# Mutating a minibinder against a Mesorhizobium DUF2496 protein

The target is a DUF2496 domain-containing protein from an unclassified Mesorhizobium.

Target sequence: MSSDEDLDLLMDAVSEHMDIASQAGVPADEVVDVVMLASARFLIDKMPVDQVLVVLRKACDDLQLRMPQMKENPEVKH

Starting binder sequence: MSRRRSRRRARIILALLGLGLLVLLTGSPEAIERYQELLDEAAEDPDQRDVARVYRRAFERWMRRRRRRQ

Predicted complex (target, then binder):
Amino acid sequence: MSSDEDLDLLMDAVSEHMDIASQAGVPADEVVDVVMLASARFLIDKMPVDQVLVVLRKACDDLQLRMPQMKENPEVKH
Amino acid sequence: MSRRRSRRRARIILALLGLGLLVLLTGSPEAIERYQELLDEAAEDPDQRDVARVYRRAFERWMRRRRRRQ
């Protein structure tokens, strides 16, 4: 059984739930806020709060690196 | 009237989204129970009945898929 199929199934379900909210009139930034909050709520029972934020920030950074050629320079100085 | 209804509708939709995602990510029986309660409440409200029906259909589809993969 392929883990790619499991991830695709989950991605479809998450996208569908976000689309339902958006089509019902919820602004996109609020939809994203709730997705991030749900992720943080999941992690809070597993690690300290400061580490939760680090994990979520790293996830965003990793997406930036994995996406096809960014329109802006992906390299960020300290 | 309509601005207060829109704010309440948005808050309920965001709660459905948040709990729905928690169910998708964890499969927790506690999260499922809370989600079903919120879906039932939203289904009784004419302002959210349509969106509650769509979320319930998506939830039931997901739960069937998860059972088959066990």

All structures and changes in binding described here come from computation, not from experiment.

1. Mutating binder Leu24 to Ala is predicted to destabilize the complex. In the binder's first helix, the leucine rests against target Ala13, Val14 and His17, whereas the alanine variant cannot be placed reliably on the target. A methyl group is probably too short to cover this patch. The starting design remains the incumbent, the best design so far.

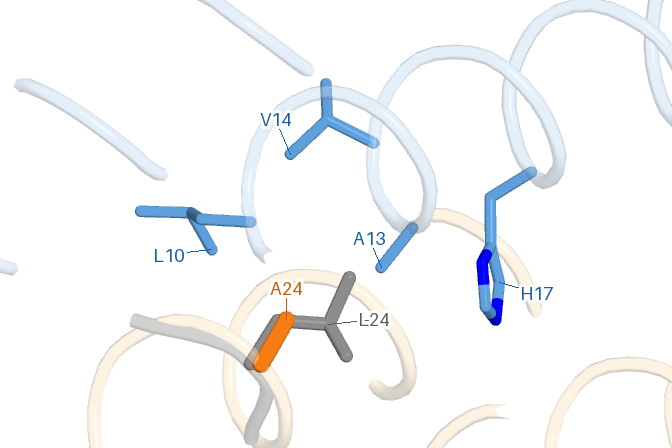
Binder Leu24 to Ala, with the old side chain in gray, the new one in orange, and target Leu10, Ala13, Val14 and His17 in blue. Only one of the repeated predictions is pictured each time, with dashes for its possible hydrogen bonds; some don't hold up in repeat predictions, and the text doesn't count them.

2. Binder Leu22 to Tyr is predicted to stabilize the complex greatly. This first-helix leucine has no persistent contact with the target, and the tyrosine only grazes target Asp45. A longer aromatic side chain with a polar tip may suit the rim of the interface, but so faint a contact does not explain so large a gain. The variant becomes the incumbent, and Tyr22 is carried forward.

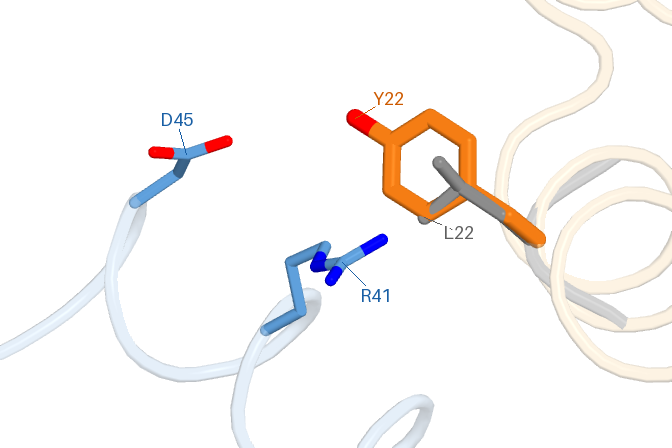
Binder Leu22 to Tyr, shown with target Arg41 and Asp45.

3. With binder Ala10 to Lys, the prediction is a destabilized complex. Alanine makes no lasting contact from its place in the first helix, while lysine reaches target Val26 and Glu30 and forms a salt bridge with the latter. However, binder Leu14 loses its packing against Glu30. The new charge pair may be worth less than the packing it displaces, and Ala10 stays.

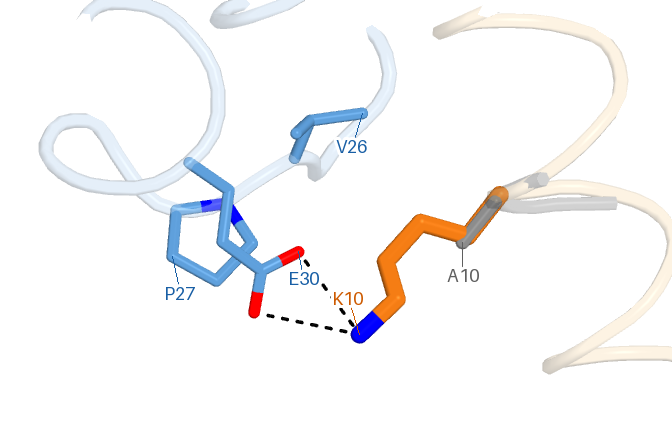
Binder Ala10 to Lys, shown with target Val26, Pro27 and Glu30.

4. Binder Leu24 to Ala, now in the presence of Tyr22, is predicted to destabilize the complex severely. Once again, removing the leucine that covers target Ala13, Val14 and His17 leaves no dependable binding arrangement. Tyr22 apparently cannot compensate for the missing nonpolar surface, so the incumbent keeps Leu24.

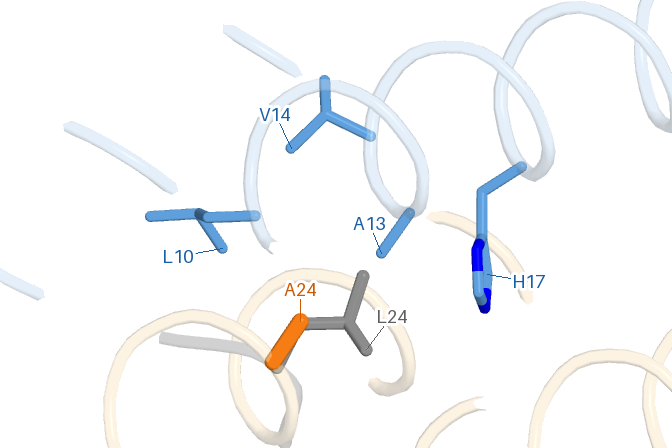
Binder Leu24 to Ala, shown with target Leu10, Ala13, Val14 and His17.

5. A large destabilization is predicted for binder Tyr55 to Leu, in the third helix. The tyrosine lies against target His17 and Ile20 and forms a hydrogen bond to the backbone of His17. With leucine, the binder's placement becomes uncertain. Leucine is hydrophobic but lacks both the ring and the hydroxyl, and either loss could be responsible. Tyr55 is retained.

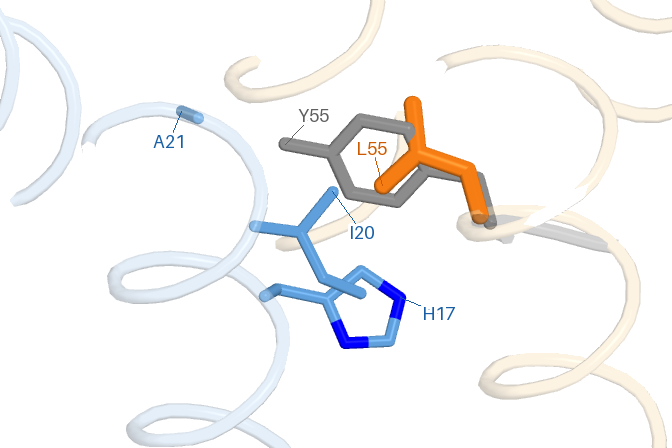
Binder Tyr55 to Leu, shown with target His17, Ile20 and Ala21.

6. Changing binder Thr26 to Tyr is predicted to destabilize the complex strongly. The first-helix threonine sits against target Phe42, and the variant has no well-defined bound position. Although aromatic rings often pair favorably, there may be too little room here for a second ring. The incumbent stands.

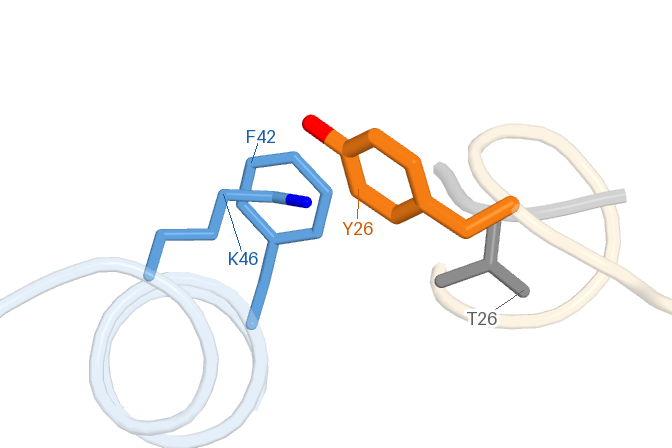
Binder Thr26 to Tyr, overlaid on the incumbent's pose, with target Phe42 and Lys46.

7. Binder Ala58 to Gln, in the third helix, is predicted to destabilize the complex by a wide margin. Both side chains touch target Glu16, but in the variant binder Arg61 loses its salt bridge to that residue. Binder Leu21 also gains a contact with target His17. The longer glutamine plausibly interferes with the neighboring charge pair, and the mutation is dropped.

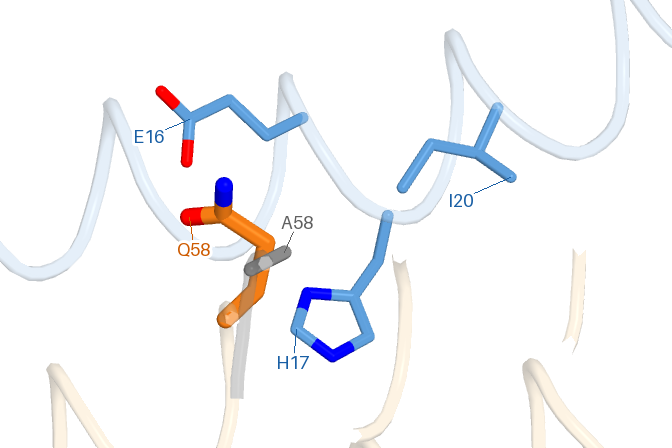
Binder Ala58 to Gln, shown with target Glu16, His17 and Ile20.

8. Predicted stability is essentially unchanged by binder Arg69 to Lys. Near the end of the third helix, arginine packs against target Met1 and Asp6 and forms a salt bridge with Asp6. Lysine gives up the packing but preserves the bridge, suggesting that positive charge matters more here than exact shape. With no clear gain, the incumbent keeps Arg69.

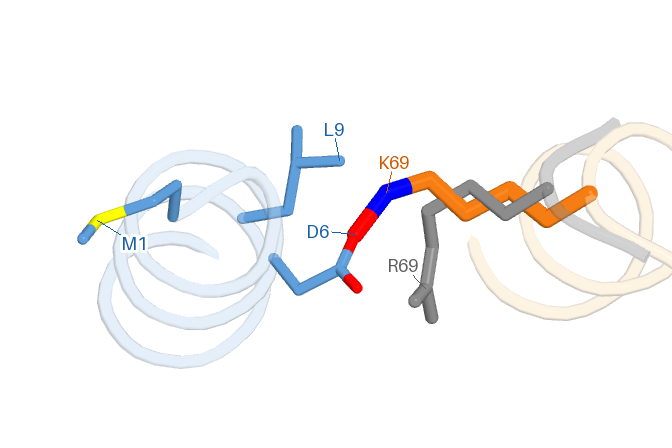
Binder Arg69 to Lys, shown with target Met1, Asp6 and Leu9.

9. The binder mutation Leu25 to His is predicted to destabilize the complex sharply. Leucine, in the first helix, meets the ring of target Phe42, while the histidine variant yields no trustworthy bound structure. Burying a polar imidazole without a hydrogen-bonding partner is costly, which may be the difficulty here. Leu25 stays.

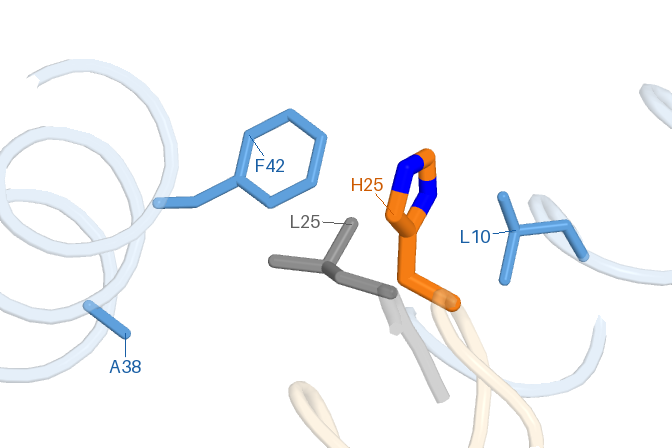
Binder Leu25 to His, shown with target Leu10, Ala38 and Phe42.

10. For binder Ile13 to Lys, the prediction is a heavily destabilized complex. This first-helix isoleucine contacts target Ala21 and Val26, and with lysine it is unclear where the binder sits. Neither target side chain can offset a charge, so the site probably needs a nonpolar partner. The incumbent is unchanged.

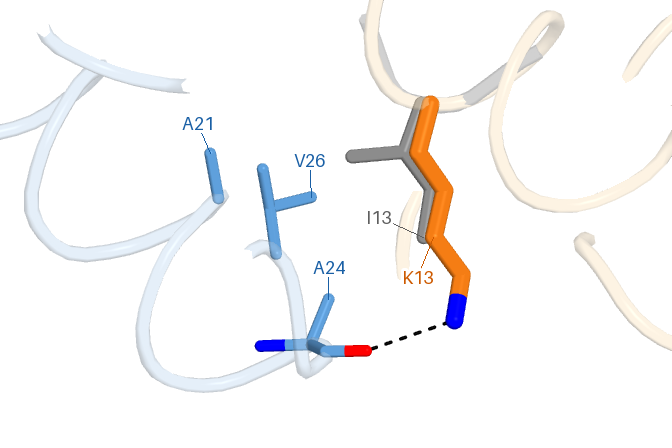
Binder Ile13 to Lys, shown with target Ala21, Ala24 and Val26.

11. Binder Ala58 to Lys is predicted to destabilize the complex. Like alanine, lysine touches target Glu16, but it forms no salt bridge despite its opposite charge. Binder Arg61 loses its own bridge to Glu16, and binder Leu24 and Trp62 lose contact with target Val14 and Leu10, respectively. Together with the glutamine variant, this suggests that long side chains at position 58 disturb their neighbors. Alanine is kept.

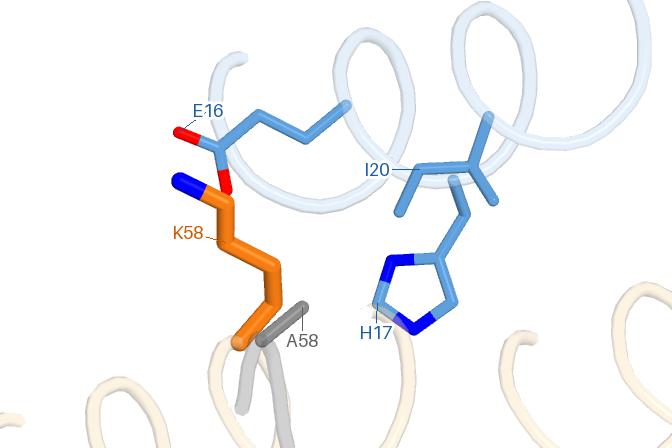
Binder Ala58 to Lys, shown with target Glu16, His17 and Ile20.

12. Mutating binder Tyr35 to Asn is predicted neither to stabilize nor to destabilize the complex appreciably. From the second helix, tyrosine only brushes target His17, and asparagine makes no consistent contact. Such a marginal interaction seems to contribute little, in contrast to the close engagement of binder Tyr55 with the same histidine. The mutation is not carried forward.

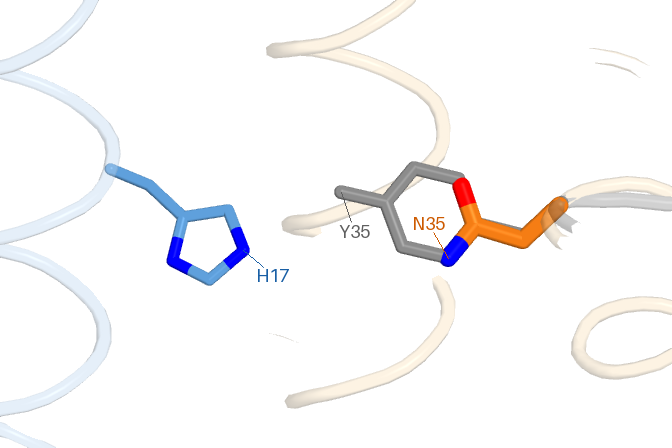
Binder Tyr35 to Asn, shown with target His17.

13. Binder Arg61 to Trp is predicted to destabilize the complex greatly. The third-helix arginine forms a salt bridge with target Glu16, which tryptophan exchanges for a glancing contact with target Leu9. Both variants at binder position 58 also lose this bridge and fare poorly, supporting the inference that it matters, although the bulk of tryptophan may add to the penalty. Arg61 remains.

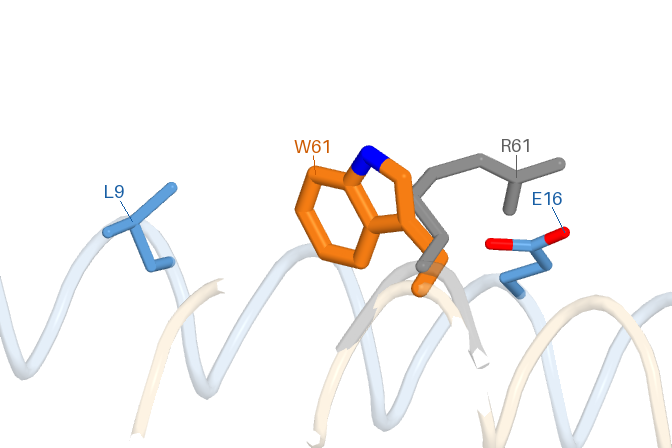
Binder Arg61 to Trp, shown with target Leu9 and Glu16.

14. Severe destabilization is predicted for binder Leu17 to Phe. This first-helix leucine nestles among target His17, Met18, Val31 and Val34, and the phenylalanine variant finds no convincing fit. Since both side chains are hydrophobic, the likely problem is shape: a broad, rigid ring may not fit a pocket that accepts a branched aliphatic group. The incumbent keeps Leu17.

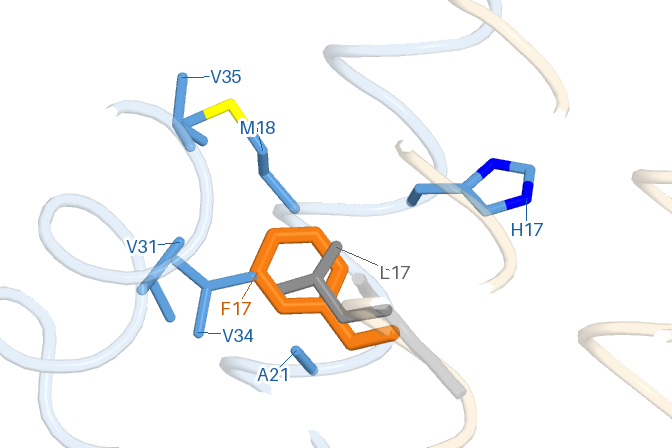
Binder Leu17 to Phe, shown with target His17, Met18, Ala21, Val31, Val34 and Val35.

15. Binder Leu21 to Met leaves the predicted stability about where it was. Leucine, in the first helix, contacts target Val14, Val35 and Ala38, and methionine keeps these while adding His17. Elsewhere, binder Leu17 gains target Val35, and binder Arg9 loses a hydrogen bond to the backbone of target Ala24. The gains and the loss may cancel, and the incumbent is not replaced.

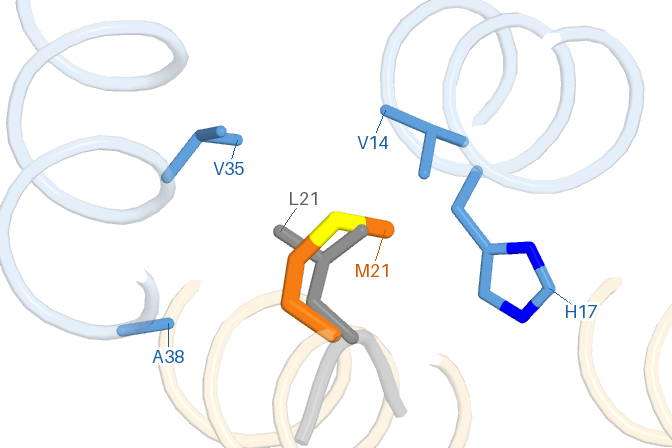
Binder Leu21 to Met, shown with target Val14, His17, Val35 and Ala38.

16. Changing binder Leu21 to Ser is predicted to destabilize the complex drastically. Where leucine packs against target Val14, Val35 and Ala38, the serine variant cannot be positioned with confidence. Given that methionine is tolerated, the site appears to need a hydrophobic group, which small, polar serine does not supply. The variant is set aside.

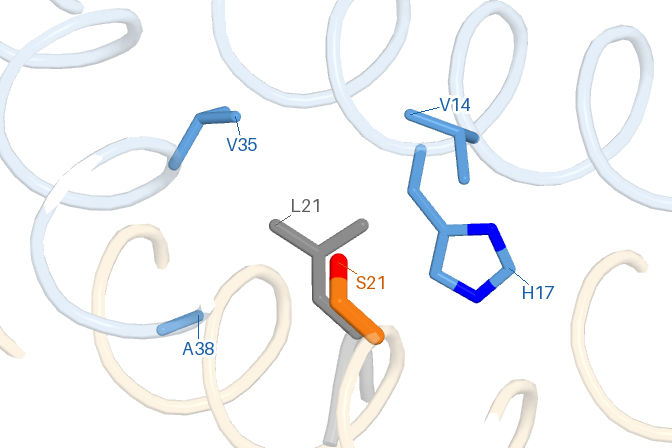
Binder Leu21 to Ser, overlaid on the incumbent's pose, with target Val14, His17, Val35 and Ala38.

17. Binder Leu21 to Val is predicted to stabilize the complex. Of the leucine's target partners, Val14, Val35 and Ala38, valine retains only Ala38, but binder Leu17 now reaches Val35. That new contact also appears with methionine, so it cannot by itself explain the gain. Perhaps a compact side chain that is still hydrophobic lets the helix seat more comfortably. The new incumbent carries Val21 and Tyr22.

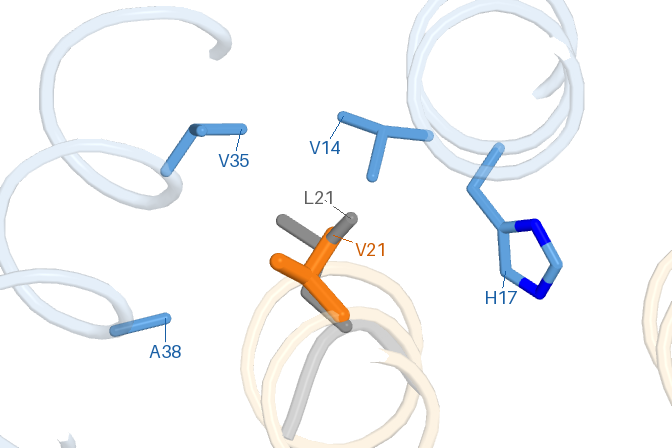
Binder Leu21 to Val, shown with target Val14, His17, Val35 and Ala38.

18. The binder mutation Gly18 to Ala is predicted to destabilize the complex. Either residue at this first-helix position only skims target Val34 and Ala38, so the contacts do not account for the difference. Alanine usually favors a helix more than glycine does, but even a methyl group might hinder close approach to the target. Gly18 is retained.

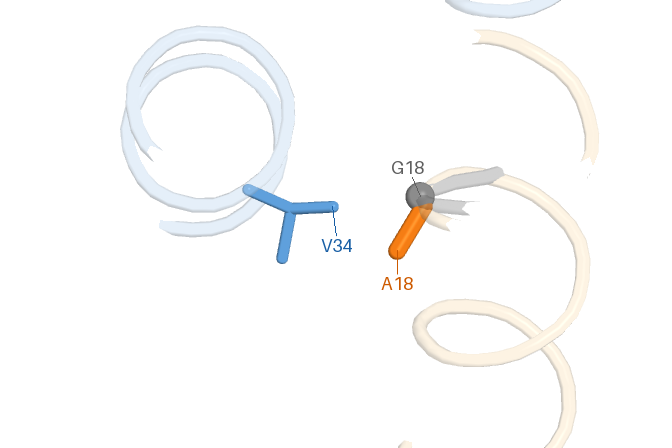
Binder Gly18 to Ala, shown with target Val34.

19. With binder Trp62 to Tyr, the prediction is a stabilized complex. In the incumbent, this third-helix tryptophan packs only against target Ala13, whereas tyrosine also engages Leu9 and Leu10, as tryptophan does in the starting design. Binder Arg69 additionally gains a hydrogen bond to the backbone of target Ser2. The smaller ring may let this end of the helix settle closer, and the variant becomes the incumbent.

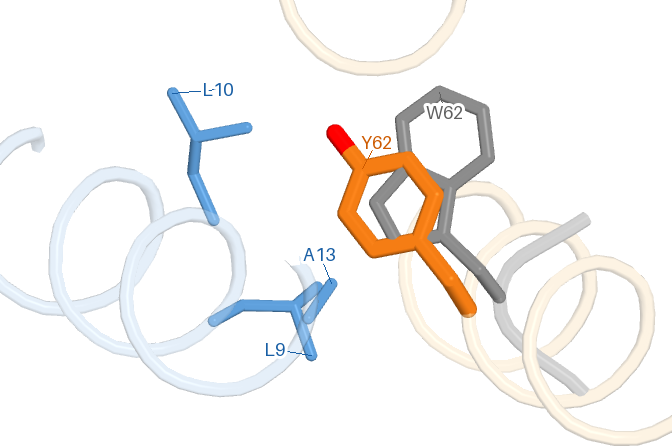
Binder Trp62 to Tyr, shown with target Leu9, Leu10 and Ala13.

The best design overall combines Leu21 to Val, Leu22 to Tyr and Trp62 to Tyr. Its interface is modelled with confidence, and its complex is predicted to be far more stable than that of the starting design.

Final binder sequence: MSRRRSRRRARIILALLGLGVYVLLTGSPEAIERYQELLDEAAEDPDQRDVARVYRRAFERYMRRRRRRQ

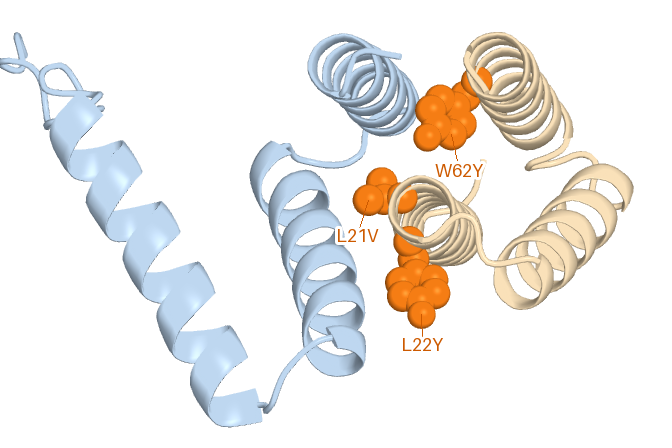
The whole final complex, with the target in pale blue, the binder in pale orange, and binder Val21, Tyr22 and Tyr62 as orange spheres.

Against this target, the predictions favor a first helix with a closely fitted, largely aliphatic face. Binder Ile13, Leu14, Leu17, Val21, Leu24 and Leu25 cover a mostly nonpolar surface running from target Val26 to Phe42. Position 21 accepts leucine or methionine but does best with valine. Tyrosine is favored at position 22, and in the final model it lies against target Arg41 and Phe42, which may help explain its benefit.

On the binder's third helix, the predictions favor aromatic packing joined to complementary charge. Tyr55 combines packing on target His17 and Ile20 with hydrogen bonding to the target backbone, and Tyr62 covers target Leu9, Leu10 and Ala13. Binder Arg61 pairs with target Glu16, while either arginine or lysine at position 69 serves target Asp6.

The predictions disfavor polar or charged replacements at binder positions 13, 21 and 25, shortening Leu24, and giving up Tyr55 or the Arg61 salt bridge. They also disfavor the larger side chains tried in place of binder Ala10, Leu17, Gly18, Thr26 and Ala58, even where the replacement offers a ring or a charge that seems to match the target.